# Redesigning a minibinder for a polyketide cyclase

The target is a polyketide cyclase from Actinomycetes: MVQDTIQSVSAVTDVPIPKLFDFLRVPANHVRMDGSGQLVSADLQPINAVGDVFTVHVNNPERGEYDVENHVVAFIPDAQIAWLPASPGKEPSGLRWEWVFDVGAHGETIITQTCDWSQASEDYVATRRLPMVTADEMRLSIRRLIELVSSTIRLT

The starting binder has 88 residues: SNEEFLKDLAELRAEAEKEKRKLAEKIRKTGDPKLLKAFKTIMRSVFYKLLRKLRQKHRYYTEEQSEKIYKVKKEFFKLVDETYEELQ

In silico complex, binder last:
């Protein structure tokens, strides 16, 4: 029986893609926008390329506090960032997180966040409750991203 | 494979440039000021649509592949800007 292993959420905004992307590429900003409440702290260095690894400190209700090393596997400025989480020092064996930006027919920004566990290892699936973040929490993260970037634009 | 990625990227570039030429010719032929005003927005939307097709097929990139995609994006939008100025 085929089961869903991908969860995607989308939103539309007039905020320009470069502003959203530049905010998103800094892992510390993920903490500020996080709809799940699990992210505690993250690296200040921006994501710059495929192959980059950034660290996030997480507090999960079921697993407690731990670090995650996120391996960047797709990166196109102003269009896409994707990464594979891993336990420190280990190969990625879990989710694929992806943010993509698209341009609608009238110039609107379309933001899509995806959590994909279709290629997660048997061990990862067996030891976690998946999805670890609900669709509503993912929608909240998008809303916060838009709000945080929009408030910065208004102040300038 | 890298061969398949490079072929798909070249096709993306060619299709984007083809769509640019088609819209520019339509604007020249009709003189439609609404199409001229929307030219850059339409071309941006077209490019992102083609890019979506590429990333749906290729889920992982090497750093070199990622840099090539970004270079194609920059070069195409430069051509779009140049064409827009010619149409005015």
């Amino acid at each position: 029986m085929v089961q869903d292993t991908i969860q995607s959420v989308s939103a539309v905004t007039d905020v320009p893609i470069p502003k959203l992307f530049d905010f998103l590429r800094v892992p510390a900003n993920h903490v500020r926008m996080d709809g799940s409440g699990q992210l505690v702290s993250a690296d200040l260095q921006p994501i710059n390329a495929v192959g980059d690894v950034f660290t996030v400190h997480v507090n999960n209700p079921e697993r407690g506090e731990y670090d995650v090393e996120n391996h960047v596997v797709a990166f196109i400025p102003d269009a896409q960032i994707a990464w594979l989480p891993a336990s420190p020092g280990k190969e990625p064996s879990g989710l694929r997180w992806e943010w993509v930006f698209d341009v609608g027919a009238h110039g609107e920004t379309i933001i899509t966040q995806t959590c994909d566990w279709s290629q997660a290892s048997e061990d990862y699936v067996a030891t976690r409750r998946l999805p670890m973040v609900t669709a509503d929490e993912m929608r909240l993260s998008i809303r916060r991203l838009i709000e945080l970037v929009s408030s910065t634009i208004r102040l300038t | 494979s890298n061969e398949e990625f490079l072929k798909d990227l070249a096709e993306l570039r060619a299709e984007a440039e083809k769509e640019k030429r088609k819209l520019a010719e339509k604007i020249r032929k009709t003189g439609d000021p609404k199409l001229l005003k929307a030219f850059k927005t339409i071309m941006r939307s077209v490019f992102y649509k083609l890019l979506r097709k590429l990333r749906q097929k290729h889920r992982y990139y090497t750093e070199e592949q990622s840099e090539k995609i970004y270079k194609v994006k920059k070069e195409f939008f430069k051509l779009v800007d140049e064409t827009y100025e010619e149409l005015q």

The site is made of strands and loops, chiefly target residues Val73 to Gln80 and Arg96 to His106, where hydrophobic side chains sit among charged ones. The binder meets it with helices 2 and 3 and the loop between them.

All structures and binding effects here are computed predictions, presumably reasonable but not measured. Each mutant is compared with the parent sequence, meaning the best design so far.

## R55D

Binder Arg55, in helix 2, lies against target Gln80 and Val100 and forms a salt bridge with Asp102. When R55D is evaluated, it is predicted to hurt binding severely.

No reliable pose emerges. The change shortens the side chain and reverses its charge, probably turning attraction to target Asp102 into repulsion.

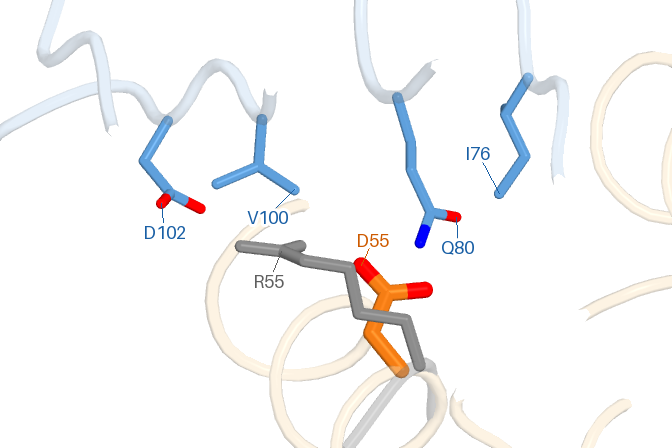
R55D overlaid on the parent pose, with the old side chain gray, the new one orange, and target Ile76, Gln80, Val100 and Asp102 blue. The close-ups each come from a single predicted structure, whose polar contacts are dashed; a bond that most other predictions lack is treated as absent in the text.

## R44L/Y61F

Binder Arg44, in helix 2, rests on target Val103. Tyr61, in the binder's loop, touches target Ala74 and Ile76 and makes a backbone-to-backbone hydrogen bond with Val73. R44L/Y61F is modelled as a much worse binder.

Leu44 only grazes Val103, and Phe61 keeps just Ile76. Binder Ser45, Leu51 and Tyr60 also lose packing, suggesting a general loosening that cannot be assigned to either change alone.

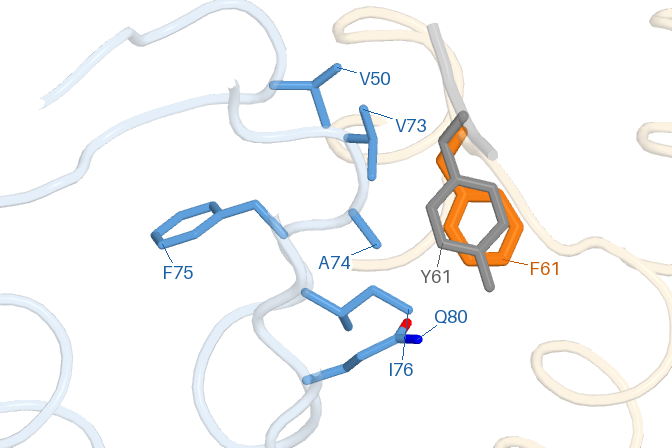
Y61F with target Val73, Ala74, Phe75 and Ile76.

## E63A

Binder Glu63, in helix 3, sits against target Ala49. Following E63A, predicted binding is enhanced, and this mutant becomes the parent sequence.

Ala63 merely brushes target Val50, so new contacts do not explain the gain. Alanine may help by favoring the helix or by removing a charge beside nonpolar residues.

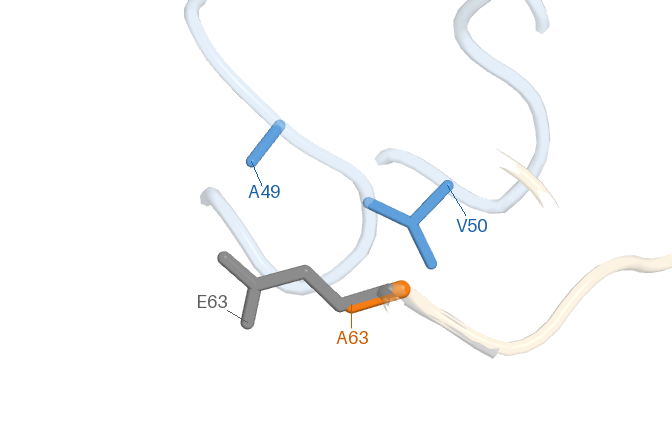
E63A with target Ala49 and Val50.

## L51N

In the new parent sequence, Leu51 of helix 2 makes only glancing contact with target Ala79. The expected effect of L51N on affinity is strongly detrimental.

Asn51 lightly touches target Ile76 and Ala79. Binder Lys73 gains a hydrogen bond to the backbone of target Pro77, but binder Tyr61 loses target Ala74, and binder Ser66 loses its bond to target Phe75. A polar amide may fit poorly in these hydrophobic surroundings.

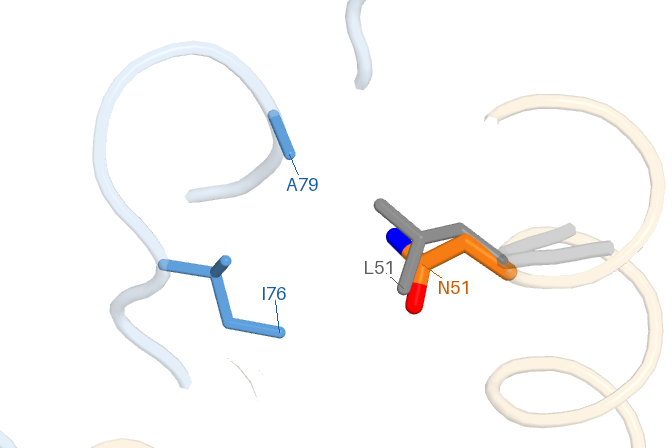
L51N with target Ile76 and Ala79.

## A63E/S66D

In binder helix 3, Ala63 brushes target Val50, while Ser66 hydrogen-bonds to the backbone of target Phe75. The A63E/S66D changes badly compromise predicted affinity.

The binder finds no dependable placement. Since the starting design docks with Glu63, suspicion falls mainly on Asp66, whose carboxylate cannot donate a hydrogen bond as serine's hydroxyl can.

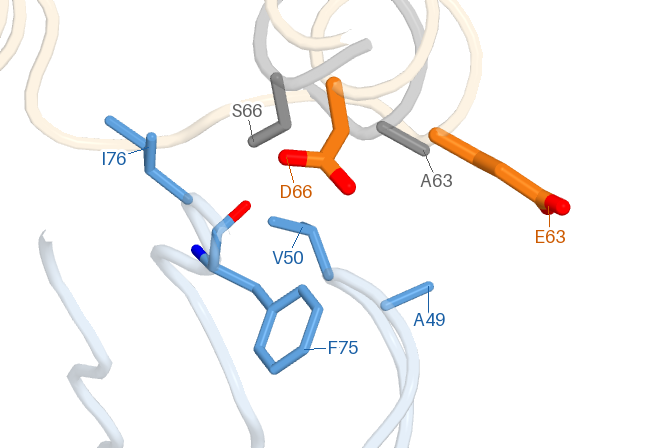
A63E/S66D with target Ala49, Val50, Phe75 and Ile76.

## L51F/I69Y

Binder Leu51 grazes target Ala79, and Ile69, in helix 3, leans on target Ile76. The binder with L51F/I69Y is expected to bind far less avidly than the parent sequence.

Phe51 reaches target Ile76, Ala79 and Gln80, and Tyr69 still meets Ile76, so the contacts offer no clear explanation. Perhaps the aromatic rings are too bulky for this patch.

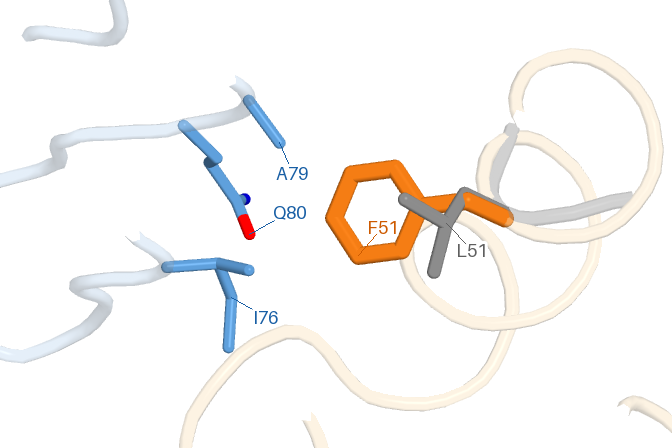
L51F with target Ile76, Ala79 and Gln80.

## R44K/Y48K

Binder Arg44 touches target Val103. One helical turn along, Tyr48 nestles among target Ile17, Ala79, Phe101, Asp102 and Val103 and hydrogen-bonds to the backbone of Asp78. On evaluation, R44K/Y48K greatly hurts computed binding.

The pose becomes uncertain. Putting a flexible, charged lysine in the ring's largely hydrophobic niche is a plausible cause, though this mutant does not separate the changes.

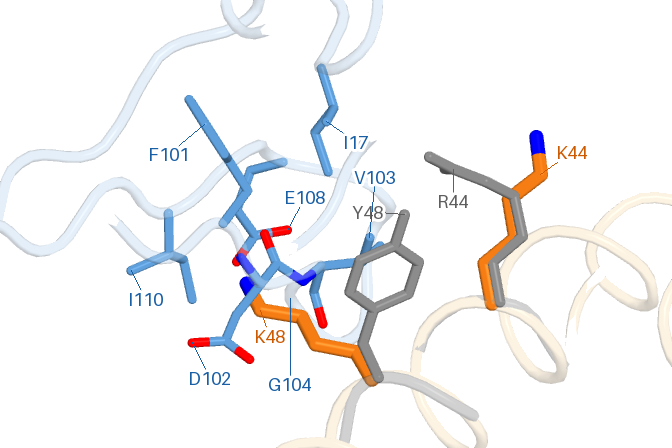
R44K/Y48K overlaid on the parent pose, with target Ile17, Phe101, Asp102 and Val103.

## R55N

Binder Arg55 still pairs with target Asp102 and lies along Gln80 and Val100. With the neutral amide of R55N, the prediction is a much worse binder.

Again there is no trustworthy pose. Repulsion alone therefore seems insufficient to explain R55D: the position probably needs arginine's reach, its positive charge, or both.

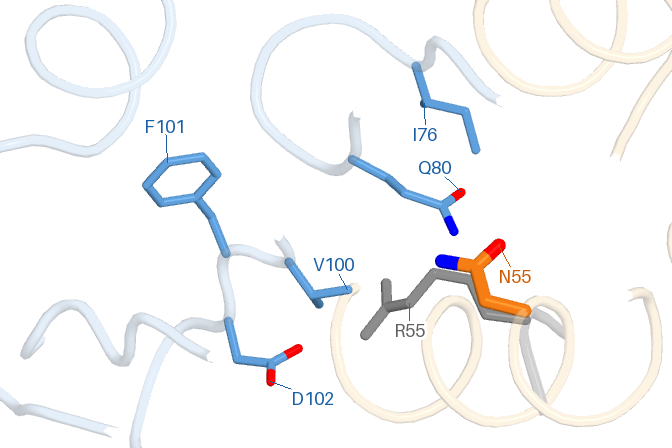
R55N with target Gln80, Val100, Phe101 and Asp102.

## R44H

This change replaces only binder Arg44, the neighbor of target Val103. Following R44H, modelled binding is essentially unaltered, and the parent sequence stays.

His44 scarcely reaches Val103, suggesting that close packing here contributes little.

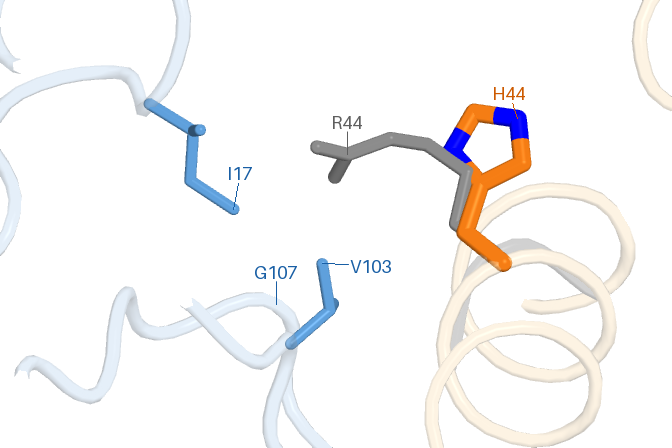
R44H with target Ile17, Val103 and Gly107.

## Y48I

Binder Tyr48 fills the niche around target Ile17, Ala79 and Phe101 and bonds to the Asp78 backbone. The computed effect of Y48I on affinity is highly detrimental.

Ile48 retains only target Asp102 and Val103. The pose shifts, and binder Thr41, Arg44 and Ser45 lose contacts with target His106 or Val103. Hydrophobicity alone seems inadequate, as isoleucine lacks tyrosine's length, flat ring and hydroxyl.

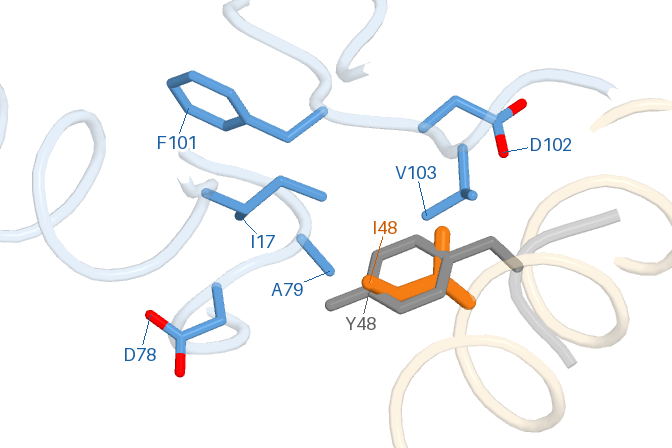
Y48I with target Ile17, Asp78, Ala79, Phe101, Asp102 and Val103.

## R44E

Here binder Arg44, resting on target Val103, has its charge reversed. The R44E change is predicted to leave affinity about the same, and it is not carried forward.

Glu44 also lies against Val103. The contact probably uses the hydrocarbon stem that both side chains share, making charge unimportant.

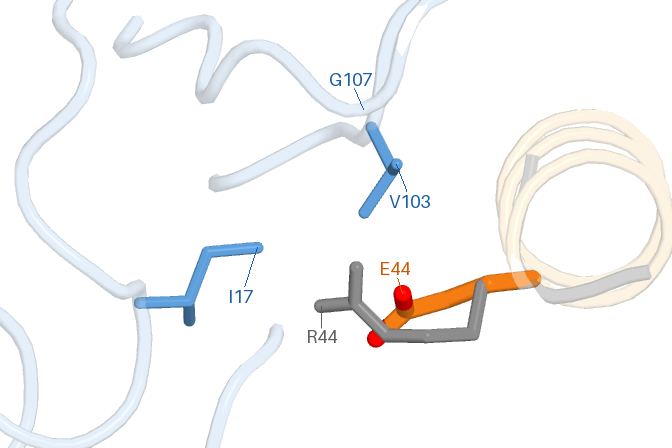
R44E with target Ile17, Val103 and Gly107.

## Y61M/E75D

Binder Tyr61 touches target Ala74 and Ile76 and pairs backbones with Val73. Binder Glu75, in helix 3, has no lasting contact with the target. With Y61M/E75D, the binder is expected to bind more avidly than the parent sequence, and it takes over that role.

Met61 keeps those interactions and adds target Val50, although binder Ser45 loses its packing against target Val103. Asp75 has no steady partner either. Flexible methionine may fit the hydrophobic surface better, but neither change is tested alone.

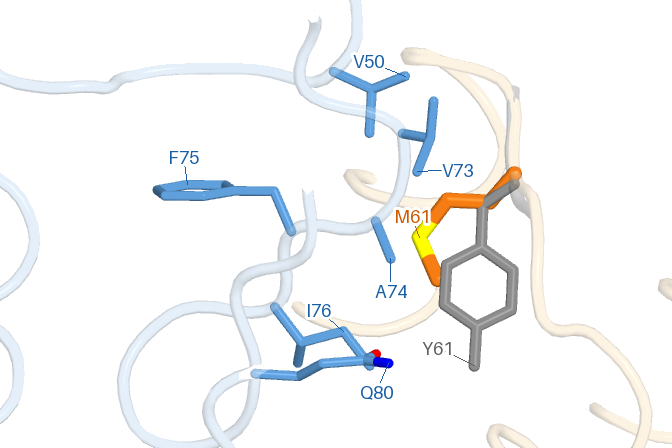
Y61M with target Val50, Val73, Ala74 and Ile76.

## R52L/S66P

Binder Arg52, in helix 2, forms a salt bridge with target Asp102, and binder Ser66 bonds to the backbone of target Phe75. Evaluated together, R52L/S66P sharply hurt predicted binding.

Leu52 loses steady contact, while Pro66 touches target Val50 and Phe75 without the hydrogen bond. Binder Arg55 trades target Val100 for Ile76, and binder Tyr48 and Met61 lose some packing. Either missing polar interaction could matter, as could proline straining helix 3.

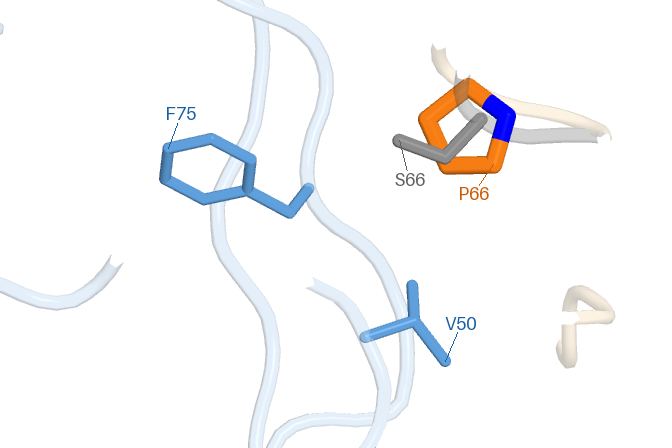
S66P with target Val50 and Phe75.

## I69L

Binder Ile69 presses against target Ile76, and I69L swaps it for its isomer. This mutant is modelled as a far worse binder.

Leu69 leaves Ile76 and only skims target Val103, while binder Met61 loses target Val50. Because size and hydrophobicity hardly differ, the side chain's branching probably matters.

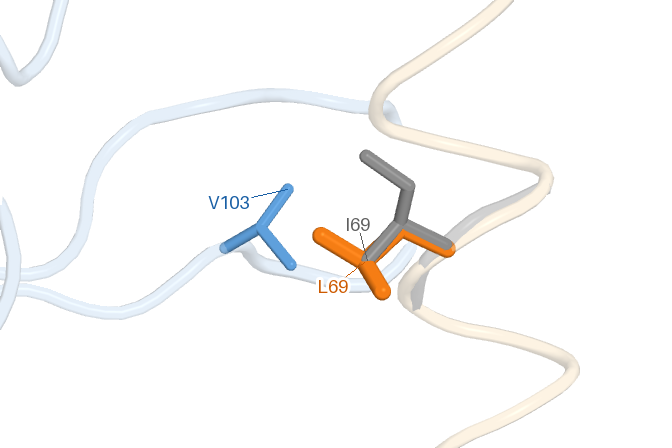
I69L with the parent binder overlaid on the new pose, beside target Val103.

## R59E

Arg59, in the binder's loop, forms a salt bridge with target Asp116. It also lies against target Arg96, despite their like charges, and makes a backbone hydrogen bond to it. Following R59E, predicted binding is greatly reduced.

No convincing pose remains. Glutamate might look like a partner for Arg96, but losing the bridge and repelling Asp116 probably outweigh any such attraction.

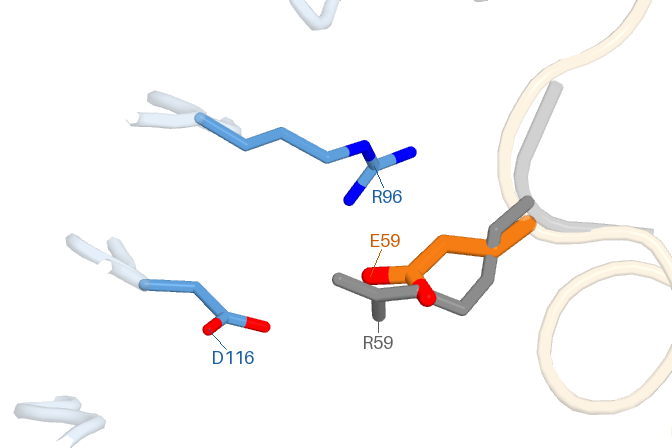
R59E overlaid on the parent pose, with target Arg96 and Asp116.

## The final design: Y61M/E63A/E75D

The best design carries Y61M/E63A/E75D. Its interface is confidently modelled, and it is predicted to bind far better than the start.

Final sequence: SNEEFLKDLAELRAEAEKEKRKLAEKIRKTGDPKLLKAFKTIMRSVFYKLLRKLRQKHRYMTAEQSEKIYKVKKDFFKLVDETYEELQ

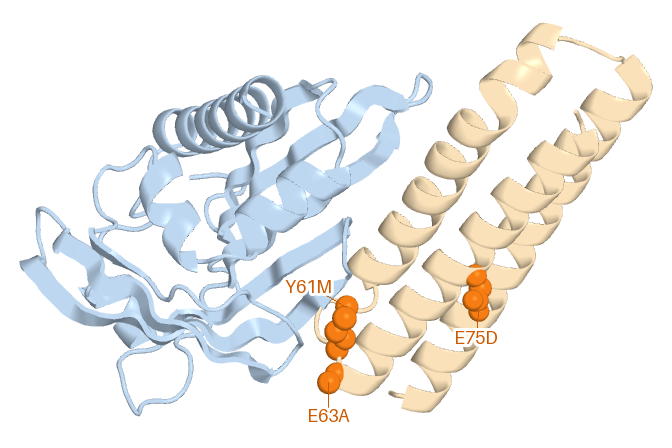
The final complex, with the target pale blue, the binder pale orange, and the Y61M/E63A/E75D side chains as orange spheres.

## What this target wants

On binder helix 2, the predictions favor tyrosine at 48, filling a hydrophobic niche while bonding to the target backbone, and a long, positive side chain at 55, reaching target Asp102. Binder Arg52 shares that partner, though its contribution is not isolated. Position 44 is permissive, accepting histidine or glutamate.

In the binder's loop, they favor arginine at 59, paired with target Asp116. The best design has methionine at 61, keeping the backbone bond to target Val73 while reaching Val50. On helix 3, alanine is preferred to glutamate at 63, and serine at 66 supplies a hydrogen bond to target Phe75. Around target Ile76, the favored binder side chains are aliphatic: leucine at 51 and specifically isoleucine at 69.

The predictions argue against acidic residues facing the target's aspartates, a polar amide at binder position 51, and trading hydrogen bonds or salt bridges for hydrophobic contact. They also caution against adding aromatic bulk near target Ile76, where shape appears to count for more than extra contacts.